Antibody substitutions against a Rhizopus ricin B lectin domain

A glutamate on one strand of the target lies amid side chains from the starting antibody's heavy chain. The target is a ricin B lectin domain-containing protein from Rhizopus, possibly just one domain of it, and the binder is an antibody Fv. All structures and outcomes here are computed predictions, and real binding may differ.

Target sequence: MSSIPPGTFFIVSKLNGRVLNVKGSSIENAAPIVVWSKKPSDNQNQLWVYRSGYFVNVNSEKVLDVKGNKIEKNAHIIQYDAKQTDESNLNQSWTFDANGYIYTHSNPDLVLDIKGAQDKDGAEVILYEKKQGTVAANQQWQLVPA

Starting design: VH: EVQLVESGGGLVKPGGSLKLSCTASGFTFSDFKMSWVRQTPEKRLEWVAFITDLYGKTYYPDTVKGRFTISRDNAENTLYLQMSSLKSEDTAIYYCARDANAAYDYWGLGTTLTVSS VL: DIQMTQSPSSLSASLGGRVTITCKASQDVHDALAWYQHKPGKGPRLLIHYGSSLAPGIPSRFSGSGSGRDYSFSISNLEPEDVATYYCLQSHSGYSFGAGTKLELK

Predicted structure:
Amino acid sequence: MSSIPPGTFFIVSKLNGRVLNVKGSSIENAAPIVVWSKKPSDNQNQLWVYRSGYFVNVNSEKVLDVKGNKIEKNAHIIQYDAKQTDESNLNQSWTFDANGYIYTHSNPDLVLDIKGAQDKDGAEVILYEKKQGTVAANQQWQLVPA
Amino acid sequence: EVQLVESGGGLVKPGGSLKLSCTASGFTFSDFKMSWVRQTPEKRLEWVAFITDLYGKTYYPDTVKGRFTISRDNAENTLYLQMSSLKSEDTAIYYCARDANAAYDYWGLGTTLTVSS
Amino acid sequence: DIQMTQSPSSLSASLGGRVTITCKASQDVHDALAWYQHKPGKGPRLLIHYGSSLAPGIPSRFSGSGSGRDYSFSISNLEPEDVATYYCLQSHSGYSFGAGTKLELK
Repeated sequence: MSSIPPGTFFIVSKLNGRVLNVKGSSIENAAPIVVWSKKPSDNQNQLWVYRSGYFVNVNSEKVLDVKGNKIEKNAHIIQYDAKQTDESNLNQSWTFDANGYIYTHSNPDLVLDIKGAQDKDGAEVILYEKKQGTVAANQQWQLVPA
Repeated sequence: EVQLVESGGGLVKPGGSLKLSCTASGFTFSDFKMSWVRQTPEKRLEWVAFITDLYGKTYYPDTVKGRFTISRDNAENTLYLQMSSLKSEDTAIYYCARDANAAYDYWGLGTTLTVSS
Repeated sequence: DIQMTQSPSSLSASLGGRVTITCKASQDVHDALAWYQHKPGKGPRLLIHYGSSLAPGIPSRFSGSGSGRDYSFSISNLEPEDVATYYCLQSHSGYSFGAGTKLELK
């Protein structure tokens, strides 16, 4: 049974072994999250830590975010500054479960999904309705220590 | 109650150095990214330094890069700005600002730096 | 660097009136846009963040709107306490402020 590693890790797709990746190694707010082939070096944009419900990108120190605070089907996934203090952070607070799904605490039926199950570098990551069985591989992840 | 208190401003000649301090209270300092922002005599606001909370990564605009160094002491709840090779265009009120929610949500009252012959 | 063009540079308006200030960014800032009120002798006060979200404790007569490169800020039902200089800030890539708008009451 997978658990969240206490240090830095890759978020590896069970579809094809590509990893969650901040596009272009960007440190900017709203930079898209895509999947990309695991890089052997210069890979901080592919490394994450889990802290208080946030997935924090090692390169930017920004967090995994559902764009526009709209937790709905086909929502885009980006990096953004962490919401703290009196702000609702529902679009930045994530769960990783025993079946390999990643979803916001508030809606476990919408999970991180490689759009269209595309088997390529740069494929978009979105929220989508949870699938079961072998067709769910593009929605299932493994957290692998760096 | 969130408070940020800047100190260390003064009068310095061109080419000189000065270190500013900002003491934070009323929140968990180590959980927040922090910036220094200055207001010029022309009333323009300019970001001058940024430091992250997790790994302490620092970022600067080109106008101060290589001359200014931001640092933090989380045990003392204090933010610093070490300034060197000061120029007349560095004359400003310097604010300590807490970075949250893609904005600066709390600021201090500022400390004044004057760079003059 | 993202350049913020804020207009107008100054405004004069009557008590109870409405004013609007605009900021145009040199590129899309993806709603990473905030509005500040600044009075002499004090630090700036956050009014609006994420383009349109009110900061805690800020009255609803302050509002923000816009997207992409084009953002607007409005104050309705103007009160004497609203006399101040107002600034926009983008935080998408680095940090850049608008030049400011000085608001006076007639």

Binder residues are marked VH or VL and numbered sequentially along each chain; unmarked residues belong to the target. Each round is compared with the parent sequence, the best design up to that point.

1. What happens on changing VH lysine 33 to valine, VL aspartate 31 to phenylalanine and VL serine 93 to asparagine? Result: The variant ranks far lower and is dropped. In the parent, VH Lys33 hydrogen-bonds to the backbone of Glu61, VL Ser93 hydrogen-bonds to Glu28, and VL Asp31 grazes Tyr80. Valine cannot supply the lysine's bond, but the variant has no reliable placement, and no single substitution can be blamed.

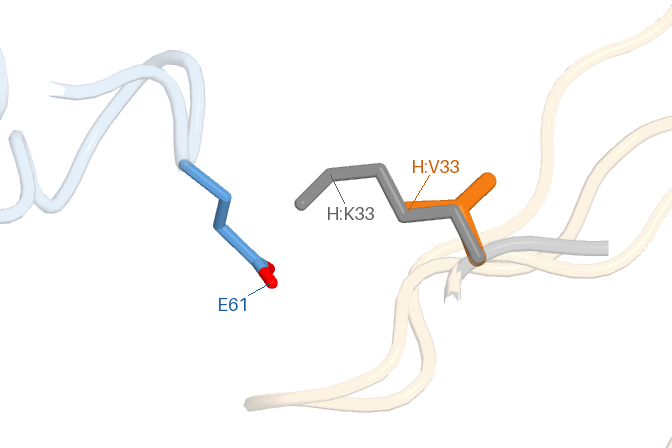
VH lysine 33 to valine near Glu61, laid onto the parent's pose, with the old side chain gray, the new one orange and target residues blue. The close-ups each come from a single predicted structure, whose polar contacts are dashed; the text counts only contacts that most of the models share.

2. How does the design fare with VH lysine 57 to valine and VH asparagine 101 to histidine? Result: It is much less likely to bind, by the model, and the parent stays. VH Lys57 normally hydrogen-bonds to the backbone of Val58 and Asn59, and VH Asn101 to that of Gln84. Disturbing both polar anchors may be too much, though the new pose is too uncertain to tell.

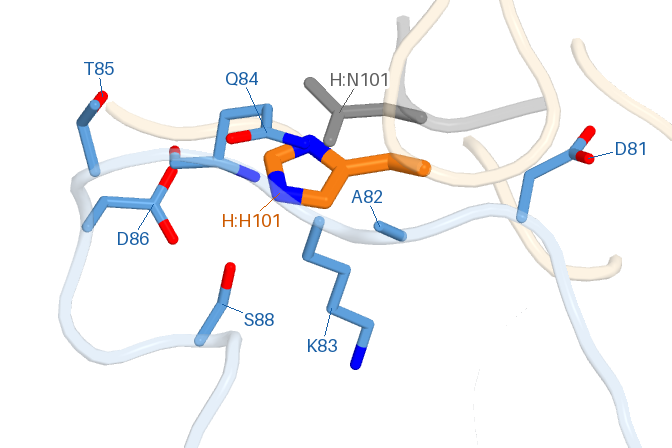
VH asparagine 101 to histidine, with target residues including Lys83, Gln84 and Thr85.

3. What does VH lysine 57 to leucine do alone? Result: A weaker binder is expected, so lysine stays. Leucine only brushes Val58, Asn59 and Glu61, and the lysine's bonds to the target backbone are gone. This loop position probably needs a long side chain with a hydrogen-bond donor at its tip.

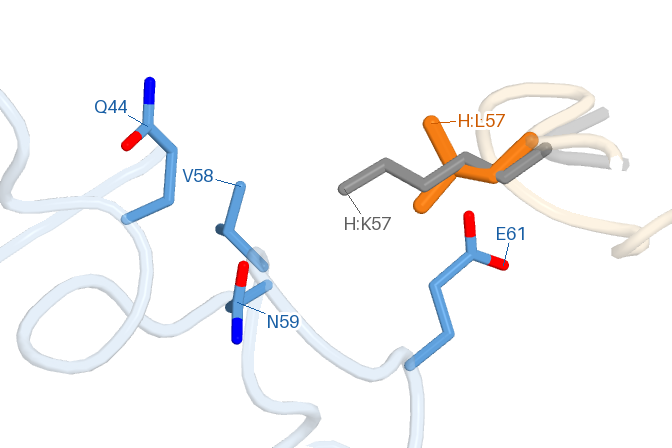
VH lysine 57 to leucine, with Gln44, Val58, Asn59 and Glu61.

4. What follows from VH asparagine 101 to threonine, VL tyrosine 50 to glutamate and VL histidine 92 to tyrosine? Result: The combination ranks lower and is set aside. VH Thr101 trades the bond to Gln84 for a backbone bond with Ala82. VL Glu50 forms a salt bridge with Lys83, where tyrosine simply rested against it. VL Tyr92 hydrogen-bonds to Glu28 but gives up the histidine's bonds to Asn29. The new polar contacts apparently do not repay those lost.

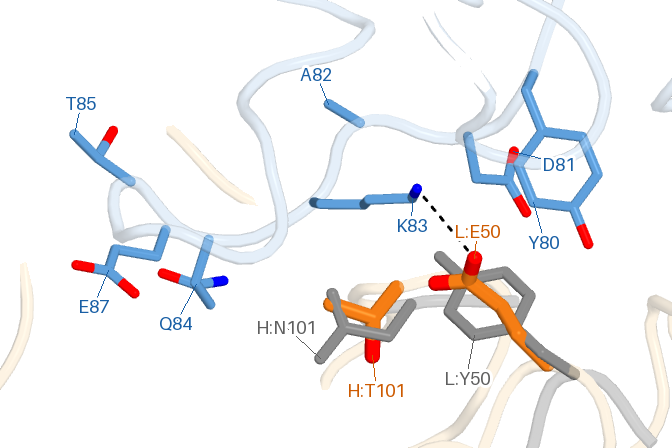
VH asparagine 101 to threonine and VL tyrosine 50 to glutamate, with target residues including Tyr80, Ala82, Lys83 and Gln84.

5. What is the effect of VH leucine 54 to arginine, VH lysine 57 to tryptophan and VH aspartate 99 to arginine? Result: Predicted binding is far weaker, and the parent is retained. VH Leu54 sits against Glu61, VH Lys57 bonds to the target backbone, and VH Asp99 lies near the like charge of Asp81. Arginines might seem suited to those acidic neighbours, but the model cannot place this variant with confidence. Added bulk is one possible cause.

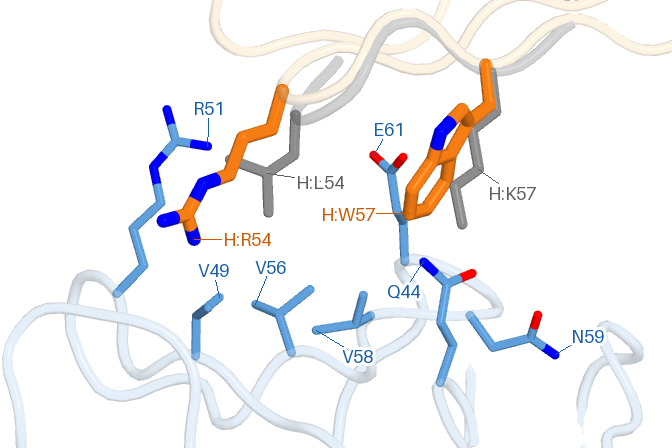
VH lysine 57 to tryptophan and VH leucine 54 to arginine, laid onto the parent's pose, with target residues including Arg51, Val58, Asn59 and Glu61.

6. Where does VL serine 53 to arginine leave the design? Result: It ranks higher and becomes the parent sequence. The serine in CDR-L2 makes no lasting contact, whereas arginine reaches Glu87 and forms a salt bridge, a plausible source of the gain. Elsewhere, VL His92 gains a hydrogen bond to Tyr80, VH Asp99 is no longer close to Asp81, and VL His30 loses touch with Ala30.

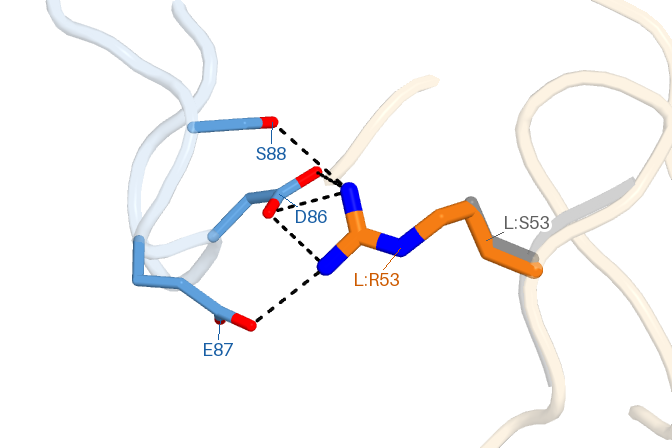
VL serine 53 to arginine, with the old binder laid onto the new pose, beside Asp86, Glu87 and Ser88.

7. What comes of VH leucine 54 to proline? Result: The model finds binding much less likely, and leucine is kept. This CDR-H2 residue nestles against Val49's neighbours Arg51 and Val56 and bonds to Glu61 through its backbone. Proline has no amide hydrogen and restricts loop shape, so it may spoil both roles, although no dependable pose emerges to confirm that.

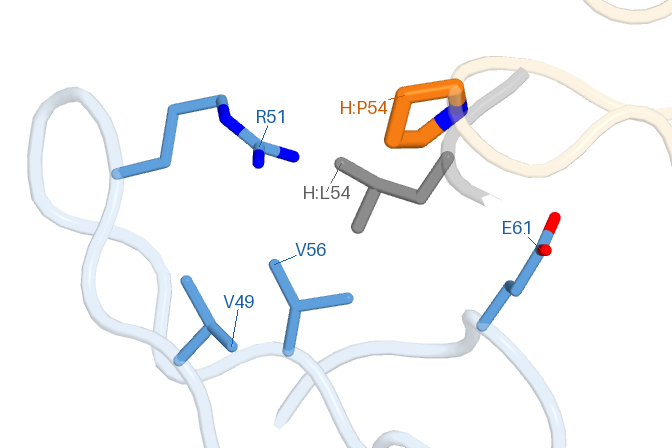
VH leucine 54 to proline, with Val49, Arg51, Val56 and Glu61.

8. How does VH tyrosine 55 to phenylalanine compare? Result: The ranking is about the same, and the parent stands. The ring still lies against Val58 and Glu61, keeps its backbone bond to Glu61, and now touches Val49, so the hydroxyl seems dispensable. Elsewhere, the VH Asp31 salt bridge with Arg51 and the VH Lys33 bond to Glu61 disappear.

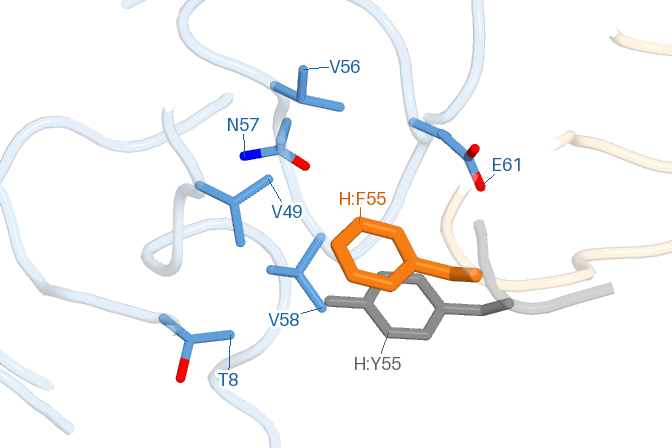
VH tyrosine 55 to phenylalanine, with target residues including Val49, Val58 and Glu61.

9. What happens with VL aspartate 31 to glycine? Result: Predicted binding is essentially unchanged, and aspartate remains. Neither residue holds a steady contact with the target, which probably explains why the side chain is not missed.

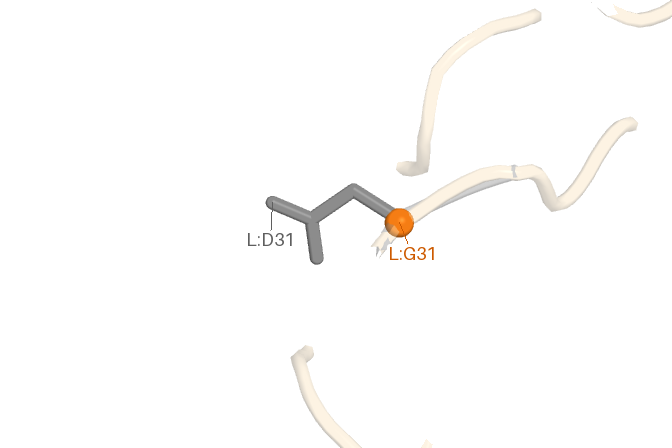
VL aspartate 31 to glycine, with no target residue near enough to draw.

10. What do VH tyrosine 55 to phenylalanine and VL histidine 92 to serine do together? Result: This is expected to be a stronger binder, and both are carried forward. VH Phe55 keeps the tyrosine's contacts. VL Ser92 gives up Tyr80 but bonds to Asn29 backbone to backbone, while VH Leu54 gains contact with Val49 and VH Asn101 with Glu87. Since phenylalanine alone was neutral in round 8, the serine or the pairing probably matters, perhaps by letting CDR-L3 settle more easily.

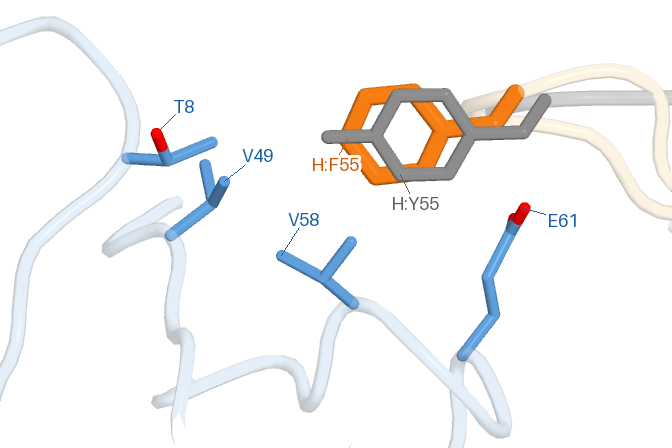
VH tyrosine 55 to phenylalanine, with Thr8, Val49, Val58 and Glu61.

11. What is the effect of VH aspartate 31 to serine? Result: The variant ranks level with the parent and is not adopted. This CDR-H1 position now bonds to Gln84 only through its backbone, which serine does equally well.

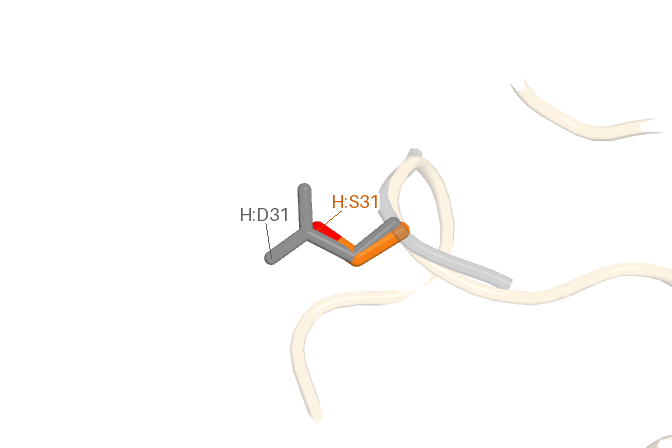
VH aspartate 31 to serine, with no target residue near enough to draw.

12. How does the design fare with VL serine 92 to arginine and VL serine 93 to tyrosine? Result: It ranks far lower, so both serines stay. VL Arg92 forms a salt bridge with Glu28 and still bonds to the backbone of Asn29, though no longer through its own backbone. VL Tyr93 touches Glu28 without the serine's hydrogen bond. Farther away, VL His49 and VH Asn101 lose Glu87, suggesting that the larger pair shifts the binder.

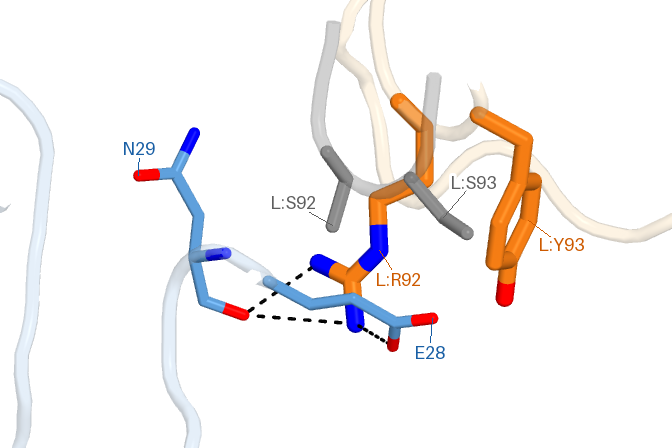
VL serine 92 to arginine and VL serine 93 to tyrosine, with Glu28 and Asn29.

13. What follows from VH arginine 98 to threonine? Result: Binding is less likely, by the model, and arginine is retained. It only skims Thr85, and threonine makes no steady contact. VL Arg53 gains a bond to Ser88, but VH Asp31 loses Gln84, VH Phe32 loses Thr85 and VH Leu54 loses Val49. The arginine may act indirectly, supporting the heavy-chain loops from the base of CDR-H3.

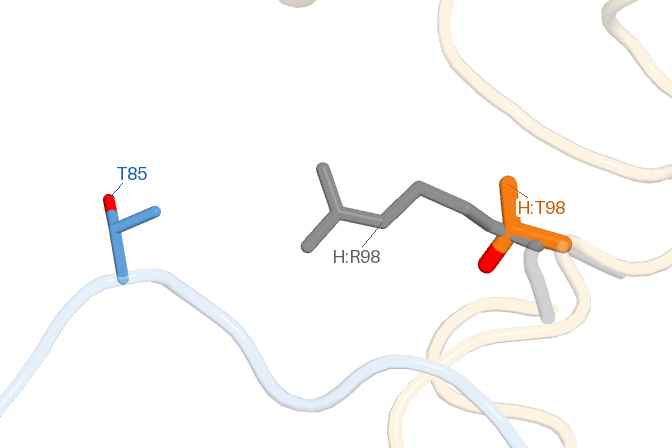
VH arginine 98 to threonine, with Thr85.

14. What comes of VH lysine 57 to leucine with VL serine 91 to histidine? Result: A much weaker binder is predicted, and neither is kept. VH Lys57 hydrogen-bonds to Gln44 in this parent, whereas leucine merely rests against Ser60. VL His91 preserves the backbone bond to Asn29, but VH contacts with Gln84, Thr85 and the Glu61 backbone are lost. The drop exceeds that in round 3, so histidine may add to it, although the parents differ.

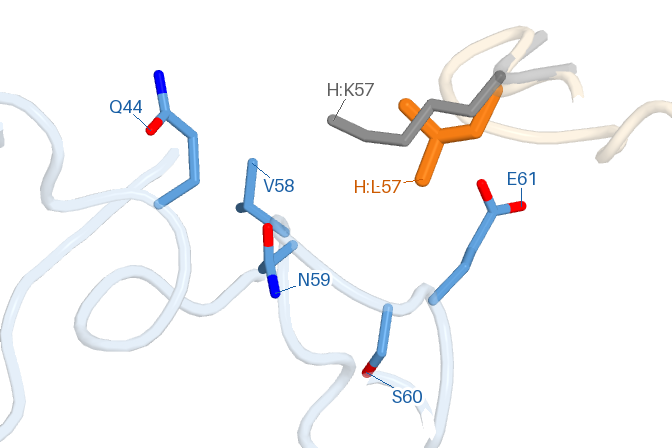
VH lysine 57 to leucine, with target residues including Gln44, Asn59 and Ser60.

15. How do VH phenylalanine 55 to tyrosine and VL histidine 30 to aspartate compare? Result: The pair ranks lower, leaving the parent in place. VH Tyr55 keeps the contacts with Val58 and Glu61, and VL Asp30, like histidine, touches Ala30 and bonds to Tyr80 through its backbone. The only loss is between VH Leu54 and Val49, so the contacts explain little of the decline.

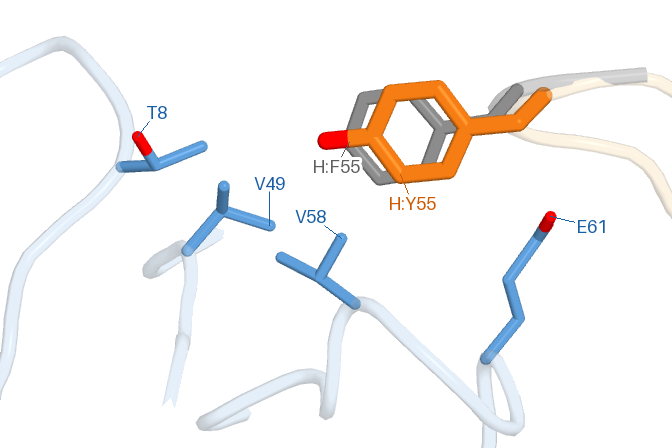
VH phenylalanine 55 to tyrosine, with Thr8, Val49, Val58 and Glu61.

16. What happens with VH phenylalanine 32 to tyrosine, VH aspartate 99 to phenylalanine and VH alanine 102 to serine? Result: The variant ranks higher, and all three are kept. VH Phe99 lies against Asp81, replacing a like charge with a neutral ring. VH Ser102 hydrogen-bonds to Asp81, which alanine only grazed. VH Tyr32 lets go of Gln84 and Thr85, while VH Asn101 gains contact with Gln84. Better surroundings for Asp81 are a plausible explanation, but no substitution is isolated.

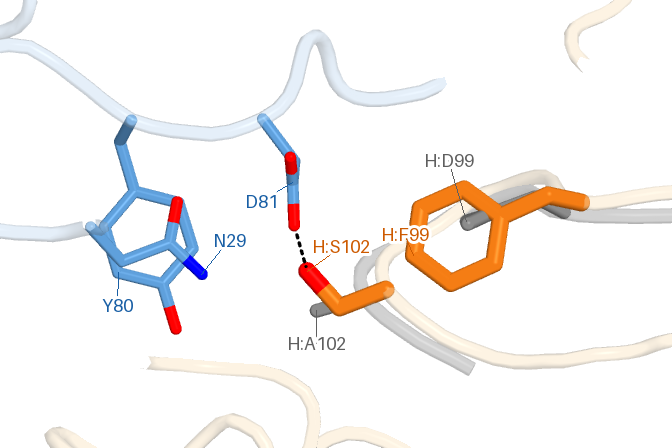
VH alanine 102 to serine and VH aspartate 99 to phenylalanine, with Asn29, Tyr80 and Asp81.

The round 16 design is the best overall, ranking far higher than the start, with a confidently predicted interface. It carries VH Tyr32, Phe55, Phe99 and Ser102, and VL Arg53 and Ser92.

Final design: VH: EVQLVESGGGLVKPGGSLKLSCTASGFTFSDYKMSWVRQTPEKRLEWVAFITDLFGKTYYPDTVKGRFTISRDNAENTLYLQMSSLKSEDTAIYYCARFANSAYDYWGLGTTLTVSS VL: DIQMTQSPSSLSASLGGRVTITCKASQDVHDALAWYQHKPGKGPRLLIHYGSRLAPGIPSRFSGSGSGRDYSFSISNLEPEDVATYYCLQSSSGYSFGAGTKLELK

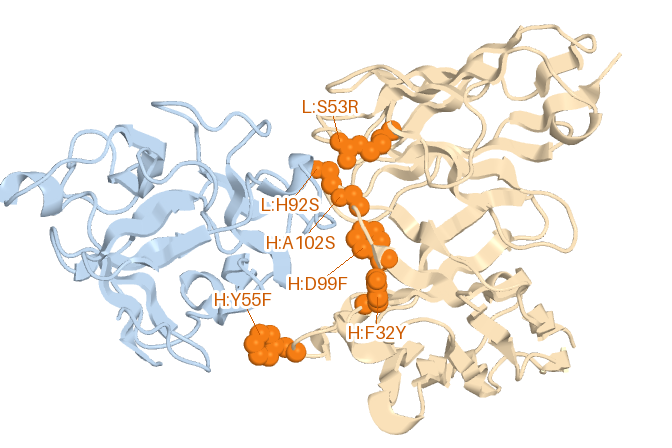
The whole final complex, with the target pale blue, the binder pale orange and side chains that differ from the start as orange spheres.

The predictions favor a binder that holds Glu61 with VH Lys33, VH Thr52 and the backbone of VH positions 54 and 55. Leucine at VH 54 and an aromatic ring at VH 55 cover the patch of Val49, Val56 and Val58. VH 57 does best as lysine, which can donate hydrogen bonds around Gln44 and Asn59.

In CDR-H3, the favored combination offers Asp81 a neutral ring at VH 99 and a small hydroxyl at VH 102, with VH Asn101 bonded to Gln84 and VH Arg98 retained. The serines at VL 92 and 93 suit Asn29 and Glu28. Arginine is favored at VL 53, although its salt bridge with Glu87 is not among the final contacts.

The predictions argue against proline at VH 54, hydrophobic replacements at VH 57, and bulky residues at VL 92 and 93 together. Position 31 of each chain tolerates the small replacement tried alone there. A new salt bridge is no guarantee of a higher rank when existing hydrogen bonds are lost along the way.